# Minibinder replacements against a PPOX class F420-dependent oxidoreductase

A tryptophan on a loop of the target, a PPOX class F420-dependent oxidoreductase from Actinomycetota, lies against the second helix of a 74-residue minibinder. Nearby, a target helix presents leucines and aromatic rings to the binder's sheet and first helix. All structures here are models, so every outcome and binding effect is a prediction.

Target sequence: MITDEKYARLTTYTRSGEAKTLPIWLADLGDGTCGFTTWSGSWKAKRLTNDPRVELQASDTRGHINEGSEPLTGTAIIAYDADFVRVRKAIQAKYGFEVTLIRLLVWLKTLFGGGGPSDCAIIITLQD

Starting binder: DDEEEAVIKVKLYEDDDESYIYIDFKGDKVIIRSDKGKTYELDDENSKLFLNAPKKYDSPEDFEDFLNLALNQQ

Computed backbone of the complex, before any changes:
């Protein structure tokens, strides 16, 4: 389904109800949920802590909606520890060498003083 | 000199402050650089990873788009 697509546009919401979108990579977690890893201090993690609503829609790398795709709604939780490792492994399995490359760049970004390490997972349960 | 150079610029929007990561391709060396002047030269193994990664994409722009997606998602 949505996790058969390479990328998706994720929509999250601010406290005032403003929609924020970004393209993401996303993996099936094998239990009816899907997810990705992120930094717990990021704005997307903060928004989801306040408002767990999400939309997902298949997209290209820039977040442009794929022709014929349908928007999907759901809710997200922020997970740590074992759930983070599980999601990280699912992402690694789907995206392969790209994960190795990005993990190094994220580490360097953090070392340069920008942001933080990927330390949590966003786990999404989609509504019917 | 006879070194080949190319630069990929990745804009980061995750926080309120915009910042950039640059990937400098200088022959068989790859250097990661911030817009704040910090640099890091990759070892041979990681340099080969970054030198070969763009070849797996339809264009250099597709690789750059992927980097923007993946880095801003983190």
């Amino acid at each position: 389904m949505i996790t058969d697509e390479k990328y998706a546009r994720l929509t999250t919401y601010t406290r005032s109800g403003e929609a924020k979108t970004l393209p993401i990579w996303l993996a099936d977690l094998g239990d009816g949920t899907c997810g990705f890893t992120t930094w717990s201090g990021s704005w997307k993690a903060k928004r989801l802590t306040n408002d767990p609503r999400v939309e997902l829609q298949a997209s290209d790398t820039r977040g442009h909606i794929n022709e014929g795709s349908e928007p999907l709604t759901g809710t997200a939780i922020i997970a740590y520890d074992a759930d983070f490792v599980r999601v990280r492994k699912a992402i690694q399995a789907k995206y392969g060498f790209e994960v190795t490359l990005i993990r190094l760049l994220v580490w360097l970004k953090t070392l340069f003083g920008g942001g933080g390490p990927s330390d949590c997972a966003i786990i999404i349960t989609l509504q019917d | 000199d006879d070194e080949e150079e190319a630069v990929i610029k990745v804009k980061l929007y995750e926080d309120d402050d915009e910042s950039y990561i640059y990937i400098d391709f200088k022959g068989d060396k790859v250097i990661i650089r911030s817009d704040k002047g910090k640099t890091y030269e990759l070892d041979d193994e990681n340099s080969k990873l970054f030198l070969n990664a763009p070849k797996k994409y339809d264009s250099p722009e597709d690789f750059e788009d992927f980097l923007n997606l993946a880095l801003n998602q983190q």

The tryptophan is target W25, and the greasy helix includes target F97 to F112. Replacements are always in the binder. Each mutant is built on the working design, the best so far, and compared with it.

## F50L and L69V

Binder F50, in the first helix, rests on target L101, L104 and L105. Binder L69, in the second, meets target Y7, P23, I24 and T61.

The mutant is superior by the score and becomes the working design. L50 keeps only target L104, while V69 holds all the old partners and adds W25. A compact hydrophobic side chain may let the helix settle closer, though either replacement could be responsible.

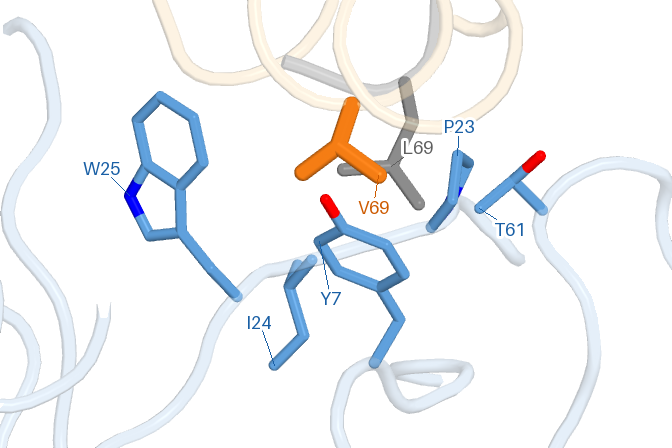
L69V with target Y7, P23, I24, W25 and T61; the old side chain is gray, the new one orange and the target blue. The close-ups each come from a single predicted structure, whose polar contacts are dashed; the discussion ignores those that don't recur across predictions.

## Y13Q and L71V

Binder Y13, on a loop, lies against target L22 and P23. Binder L71 touches target L105, and its backbone hydrogen-bonds to K109.

By the score this pair is inferior, and it is dropped. Q13 bonds to the backbone of target G113, leaving the tyrosine's partners, and V71 contacts I102, L105 and K109 without the hydrogen bond. Either lost interaction might account for the decline.

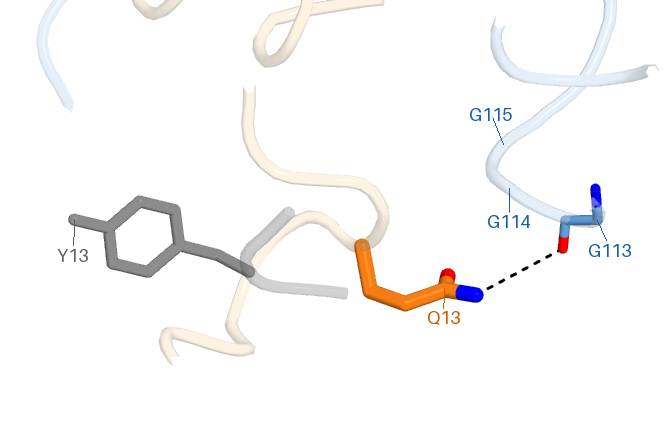
Y13Q near target G113, G114 and G115, with the old binder laid onto the new pose.

## N68K, N72L and Q73N

In the binder's second helix, N68 hydrogen-bonds to target T61, and the N72 backbone to target K44. Q73 sits against target I24 and W25, with backbone bonds to T38 and K44.

The result is inferior by the score. K68 only grazes target T61 and R62, L72 trades its bond for contact with P23, and N73 keeps the glutamine's partners while adding F36. The two missing hydrogen bonds are plausible causes.

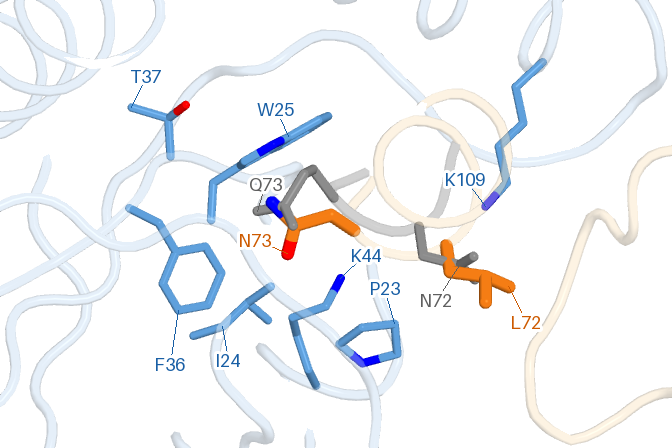
Q73N and N72L with target P23, I24, W25, F36, T37, K44 and K109.

## Y40F, E61D and V69E

Binder Y40, on the fourth strand, leans on target W107 and L111, and binder E61 brushes target R62. V69 nestles among target Y7, P23, I24, W25 and T61.

The score rates this mutant far inferior. F40 adds target L108 and F112, D61 has no lasting contact, and E69 reaches only T61 and R62. Putting a charge at a largely nonpolar patch is the likeliest fault, although it is not tested alone.

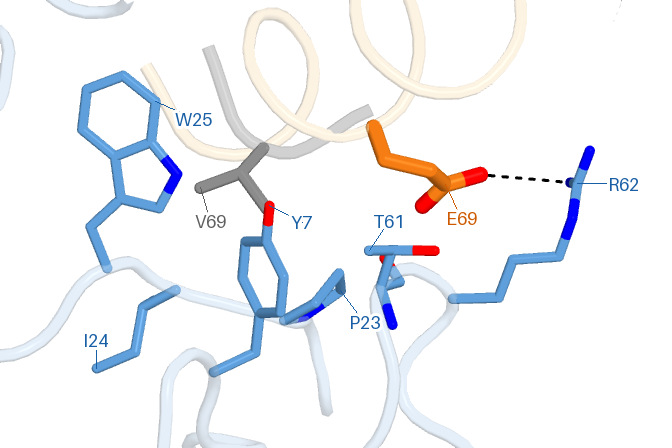
V69E with target Y7, P23, I24, W25, T61 and R62.

## Y40D

This time only binder Y40, the neighbor of target W107 and L111, is replaced.

The working design stays, as the mutant is far inferior by the score. D40 retains just target L111. A short, charged side chain probably cannot cover this greasy face as a ring does, and shedding its water is costly.

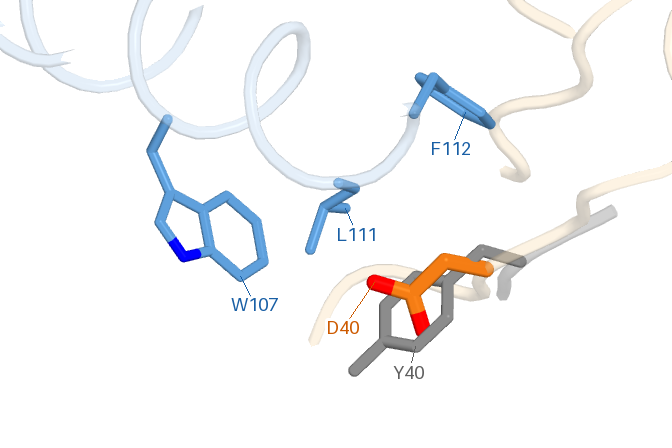
Y40D with target W107, L111 and F112.

## K56Y

Binder K56, in the first helix, lies against target E98 and forms a salt bridge with it.

Tyrosine here proves far inferior by the score. Y56 moves to target F97, and binder F66 loses its own contact with that ring. The missing charge pair, crowding by the new ring, or both may explain the result.

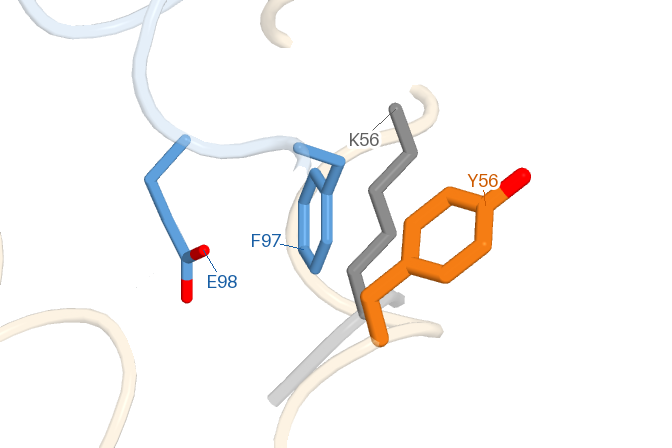
K56Y with target F97 and E98.

## Q74N

Q74, the binder's last residue, touches target W39 and V106.

This mutant is superior by the score and takes over as the working design. N74 contacts target T38 and W39 and hydrogen-bonds to S118 and the G116 backbone. One methylene shorter, the amide seems better placed to meet polar groups on the target's loop.

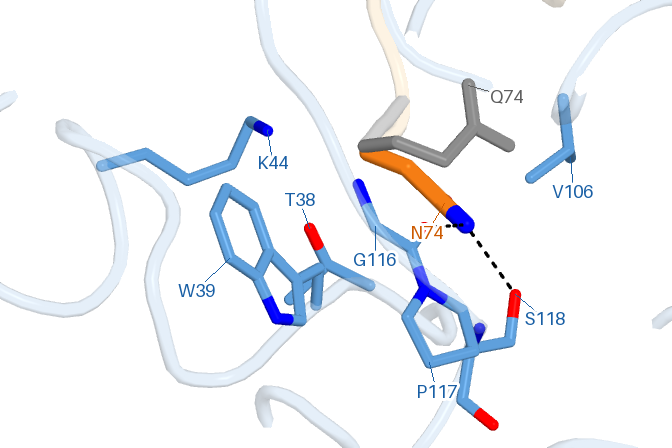
Q74N with target T38, W39, K44, V106, G116, P117 and S118.

## Y57F, E64R and Q73E

Binder Y57 skims target L101, and binder E64 forms a salt bridge with target R62. Q73 lies on target I24 and W25, bonding to the W25 backbone and, through its own backbone, to T38 and K44.

Together the replacements are far inferior by the score. F57 meets target E98 and L101, and R64 has no stable partner. E73 keeps the bonds from its backbone and adds one to target T37, but leaves I24 and W25. Both charge changes are suspect: arginine would repel R62, and glutamate cannot donate a hydrogen bond as glutamine can.

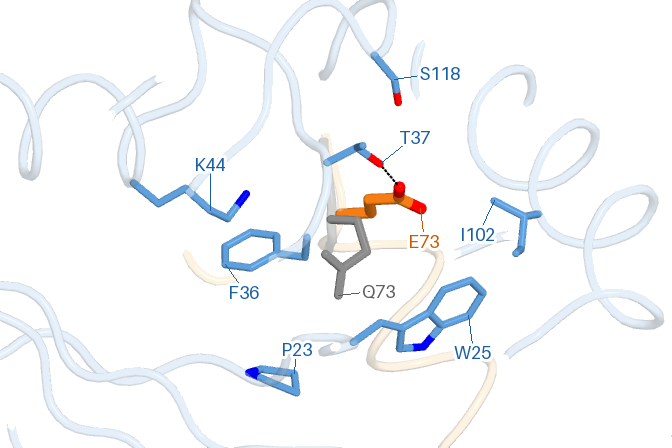
Q73E with target P23, W25, F36, T37, K44, I102 and S118.

## A53T

Binder A53, in the first helix, touches target L101.

Threonine is inferior by the score and is not kept. T53 touches the same leucine, so the contacts offer no explanation. Its branched side chain may suit the helix less well than alanine.

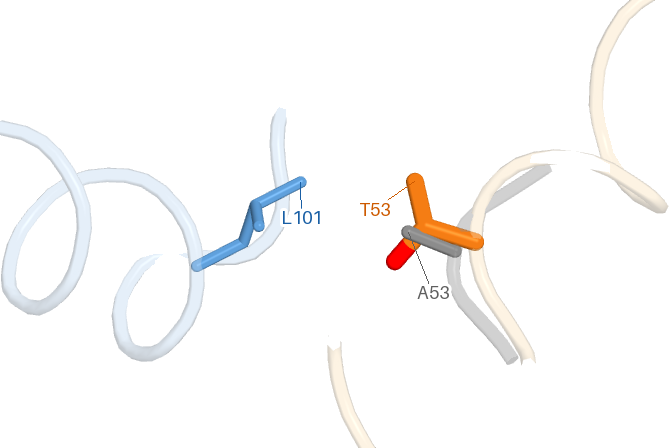
A53T with target L101.

## K38Q, F66M and A70G

Binder K38 rests on target F112 and hydrogen-bonds to the L111 backbone. Binder F66 spans target W25, F97, L101, I102 and L105, and A70 touches target W25.

By the score the mutant is superior, and all three replacements are carried forward. Q38 stays on target F112 and bonds to its backbone, M66 contacts E98 and I102, and G70 makes only glancing contact with W25 and I102.

Elsewhere, binder E14 gains a backbone bond with target W43 and a salt bridge with R47, and binder D15 pairs with target K109. Less bulk on the second helix may allow a shift that engages this acidic loop, but no single replacement can be credited.

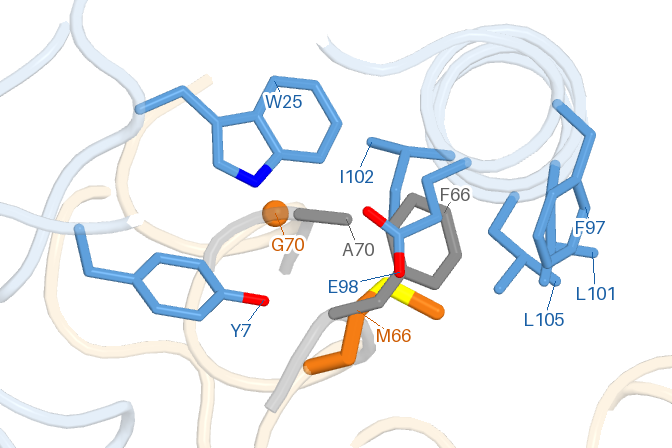
F66M and A70G with target Y7, W25, F97, E98, L101, I102 and L105.

## A53T again

In the current working design, binder A53 only lightly touches target F97 and L101.

Here the replacement comes out far inferior by the score. T53 presses on both residues, while the distant binder E14 loses target L22 and its backbone-to-backbone bond with W43. The added bulk may nudge the whole binder. In both backgrounds, the predictions prefer alanine.

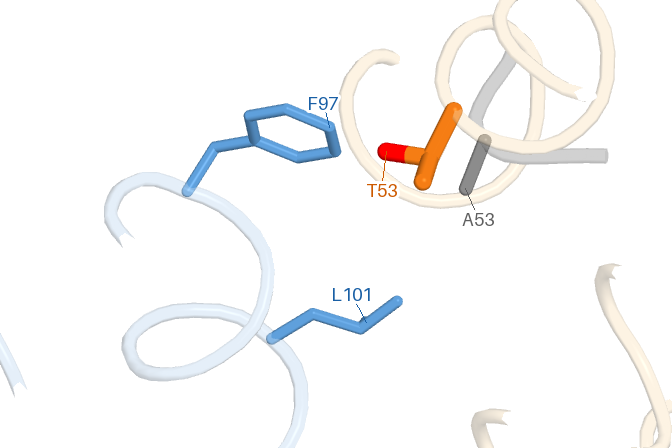
A53T with target F97 and L101.

## M66N

Binder M66 lies against target E98 and I102.

The score places the mutant far inferior to the working design. N66 hydrogen-bonds to target Y7 and W25 but gives up both earlier contacts, and binder E14 again loses L22. Since phenylalanine and methionine both reach target I102, nonpolar coverage probably matters more here than new hydrogen bonds.

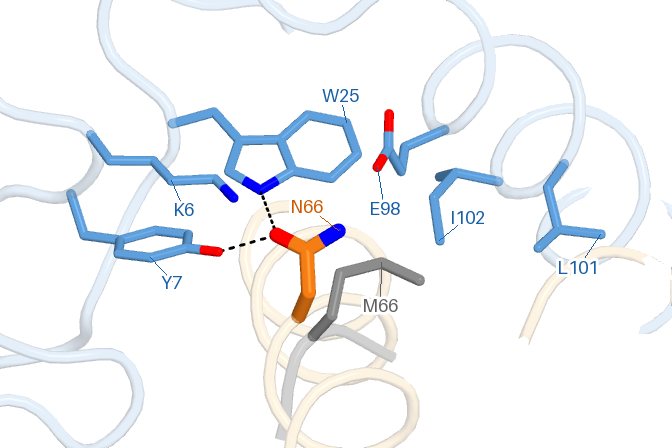
M66N with target K6, Y7, W25, E98, L101 and I102.

## E14Y and Q38V

Binder E14 contacts target L22, W43 and K44, hydrogen-bonds to the W43 and K44 backbones, and forms salt bridges with K44 and R47. Binder Q38 touches target F112 and bonds to its backbone.

This pair is far inferior by the score. Y14 merely grazes target K109, G114 and G115, and V38 stays on F112 without the bond. Losing the glutamate's network at a positively charged patch is probably the greater cost.

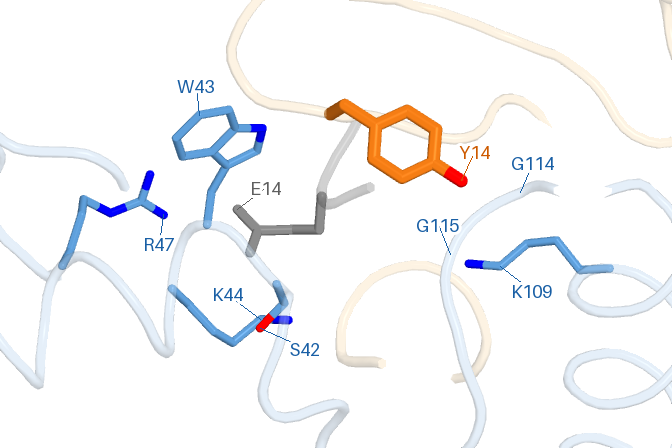
E14Y with target S42, W43, K44, R47, K109, G114 and G115.

## E14D, T39S and L50V

Binder E14 holds that same network around target W43, K44 and R47. Binder T39 hardly reaches target F112, and binder L50 rests on target L101.

The mutant is far inferior by the score. The modeling cannot place it reliably on the target, so its contacts are unknown. Aspartate may be too short for the network despite keeping the charge, but the other two replacements could equally be at fault.

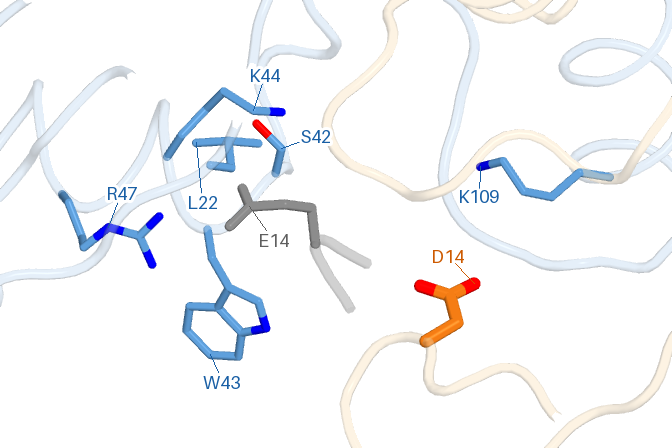
E14D near target L22, S42, W43, K44, R47 and K109, with the mutant laid onto the earlier design's pose.

## Y57M

Binder Y57, on the loop between the helices, now lies against target F97 and hydrogen-bonds to E98.

Methionine is far inferior by the score. M57 touches only target E98, with no hydrogen bond, and binder D15 loses its salt bridge to K109. Tyrosine likely suits this spot by offering a ring to F97 and a hydroxyl to E98.

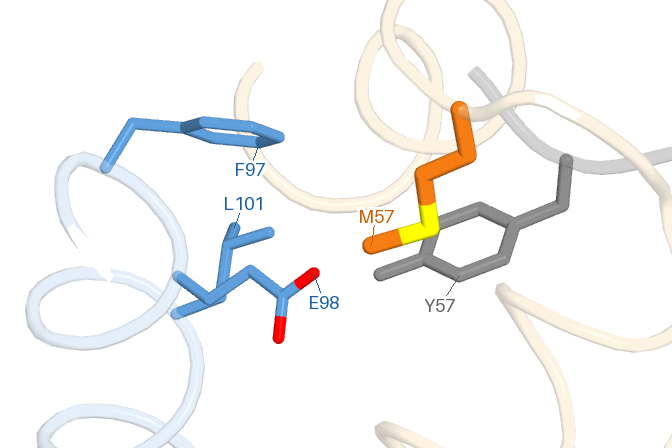
Y57M with target F97, E98 and L101.

## Y40L

Binder Y40 now covers target W107, L108, L111 and F112.

By the score, leucine is far inferior, and the working design stands. L40 reaches only target L108. Alongside the aspartate result, this suggests that the position needs a ring's breadth as well as nonpolar character.

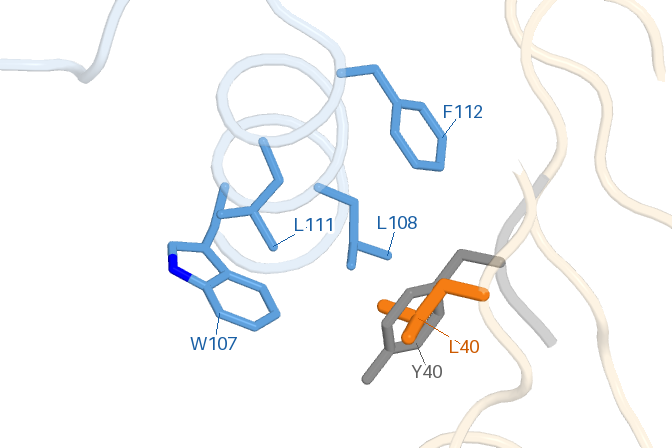
Y40L with target W107, L108, L111 and F112.

## The resulting design

The best design overall carries K38Q, F50L, F66M, L69V, A70G and Q74N. It is far superior to the start by the score, and its interface is predicted with confidence.

Final binder: DDEEEAVIKVKLYEDDDESYIYIDFKGDKVIIRSDKGQTYELDDENSKLLLNAPKKYDSPEDFEDMLNVGLNQN

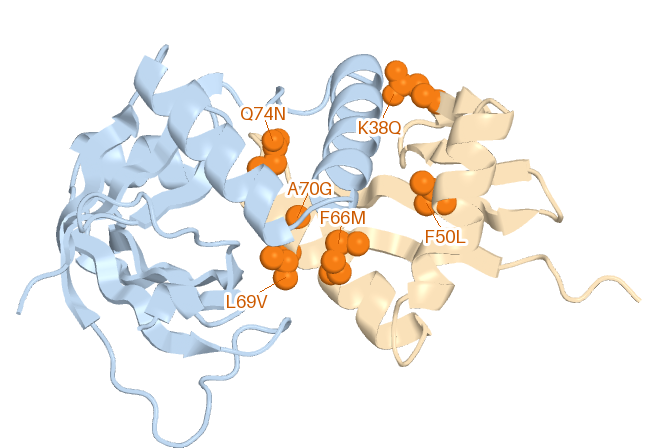
The final complex, with the target pale blue, the binder pale orange and side chains that differ from the start as orange spheres.

## What the target wants from a binder

Along the target's greasy helix, the predictions favor nonpolar coverage: binder I23 and I32 on target L105, and binder L49, L50 and F63 on target L101. They favor a broad ring at binder position 40, a small alanine at 53, lysine over tyrosine at 56, and a tyrosine at 57 that serves both target F97 and E98.

Near target W25 and I102, they favor moderate nonpolar side chains, binder M66 and V69, with glycine at 70, although these arrive in combinations. Polar groups do best around that core: binder E14 at target K44 and R47, Q73 beside target W25, and a short amide at 74 for target G116 and S118.

The predictions argue against charged or small polar residues at binder positions 40, 66 and 69, extra bulk at 53, and replacements that disturb the acidic loop around binder E14.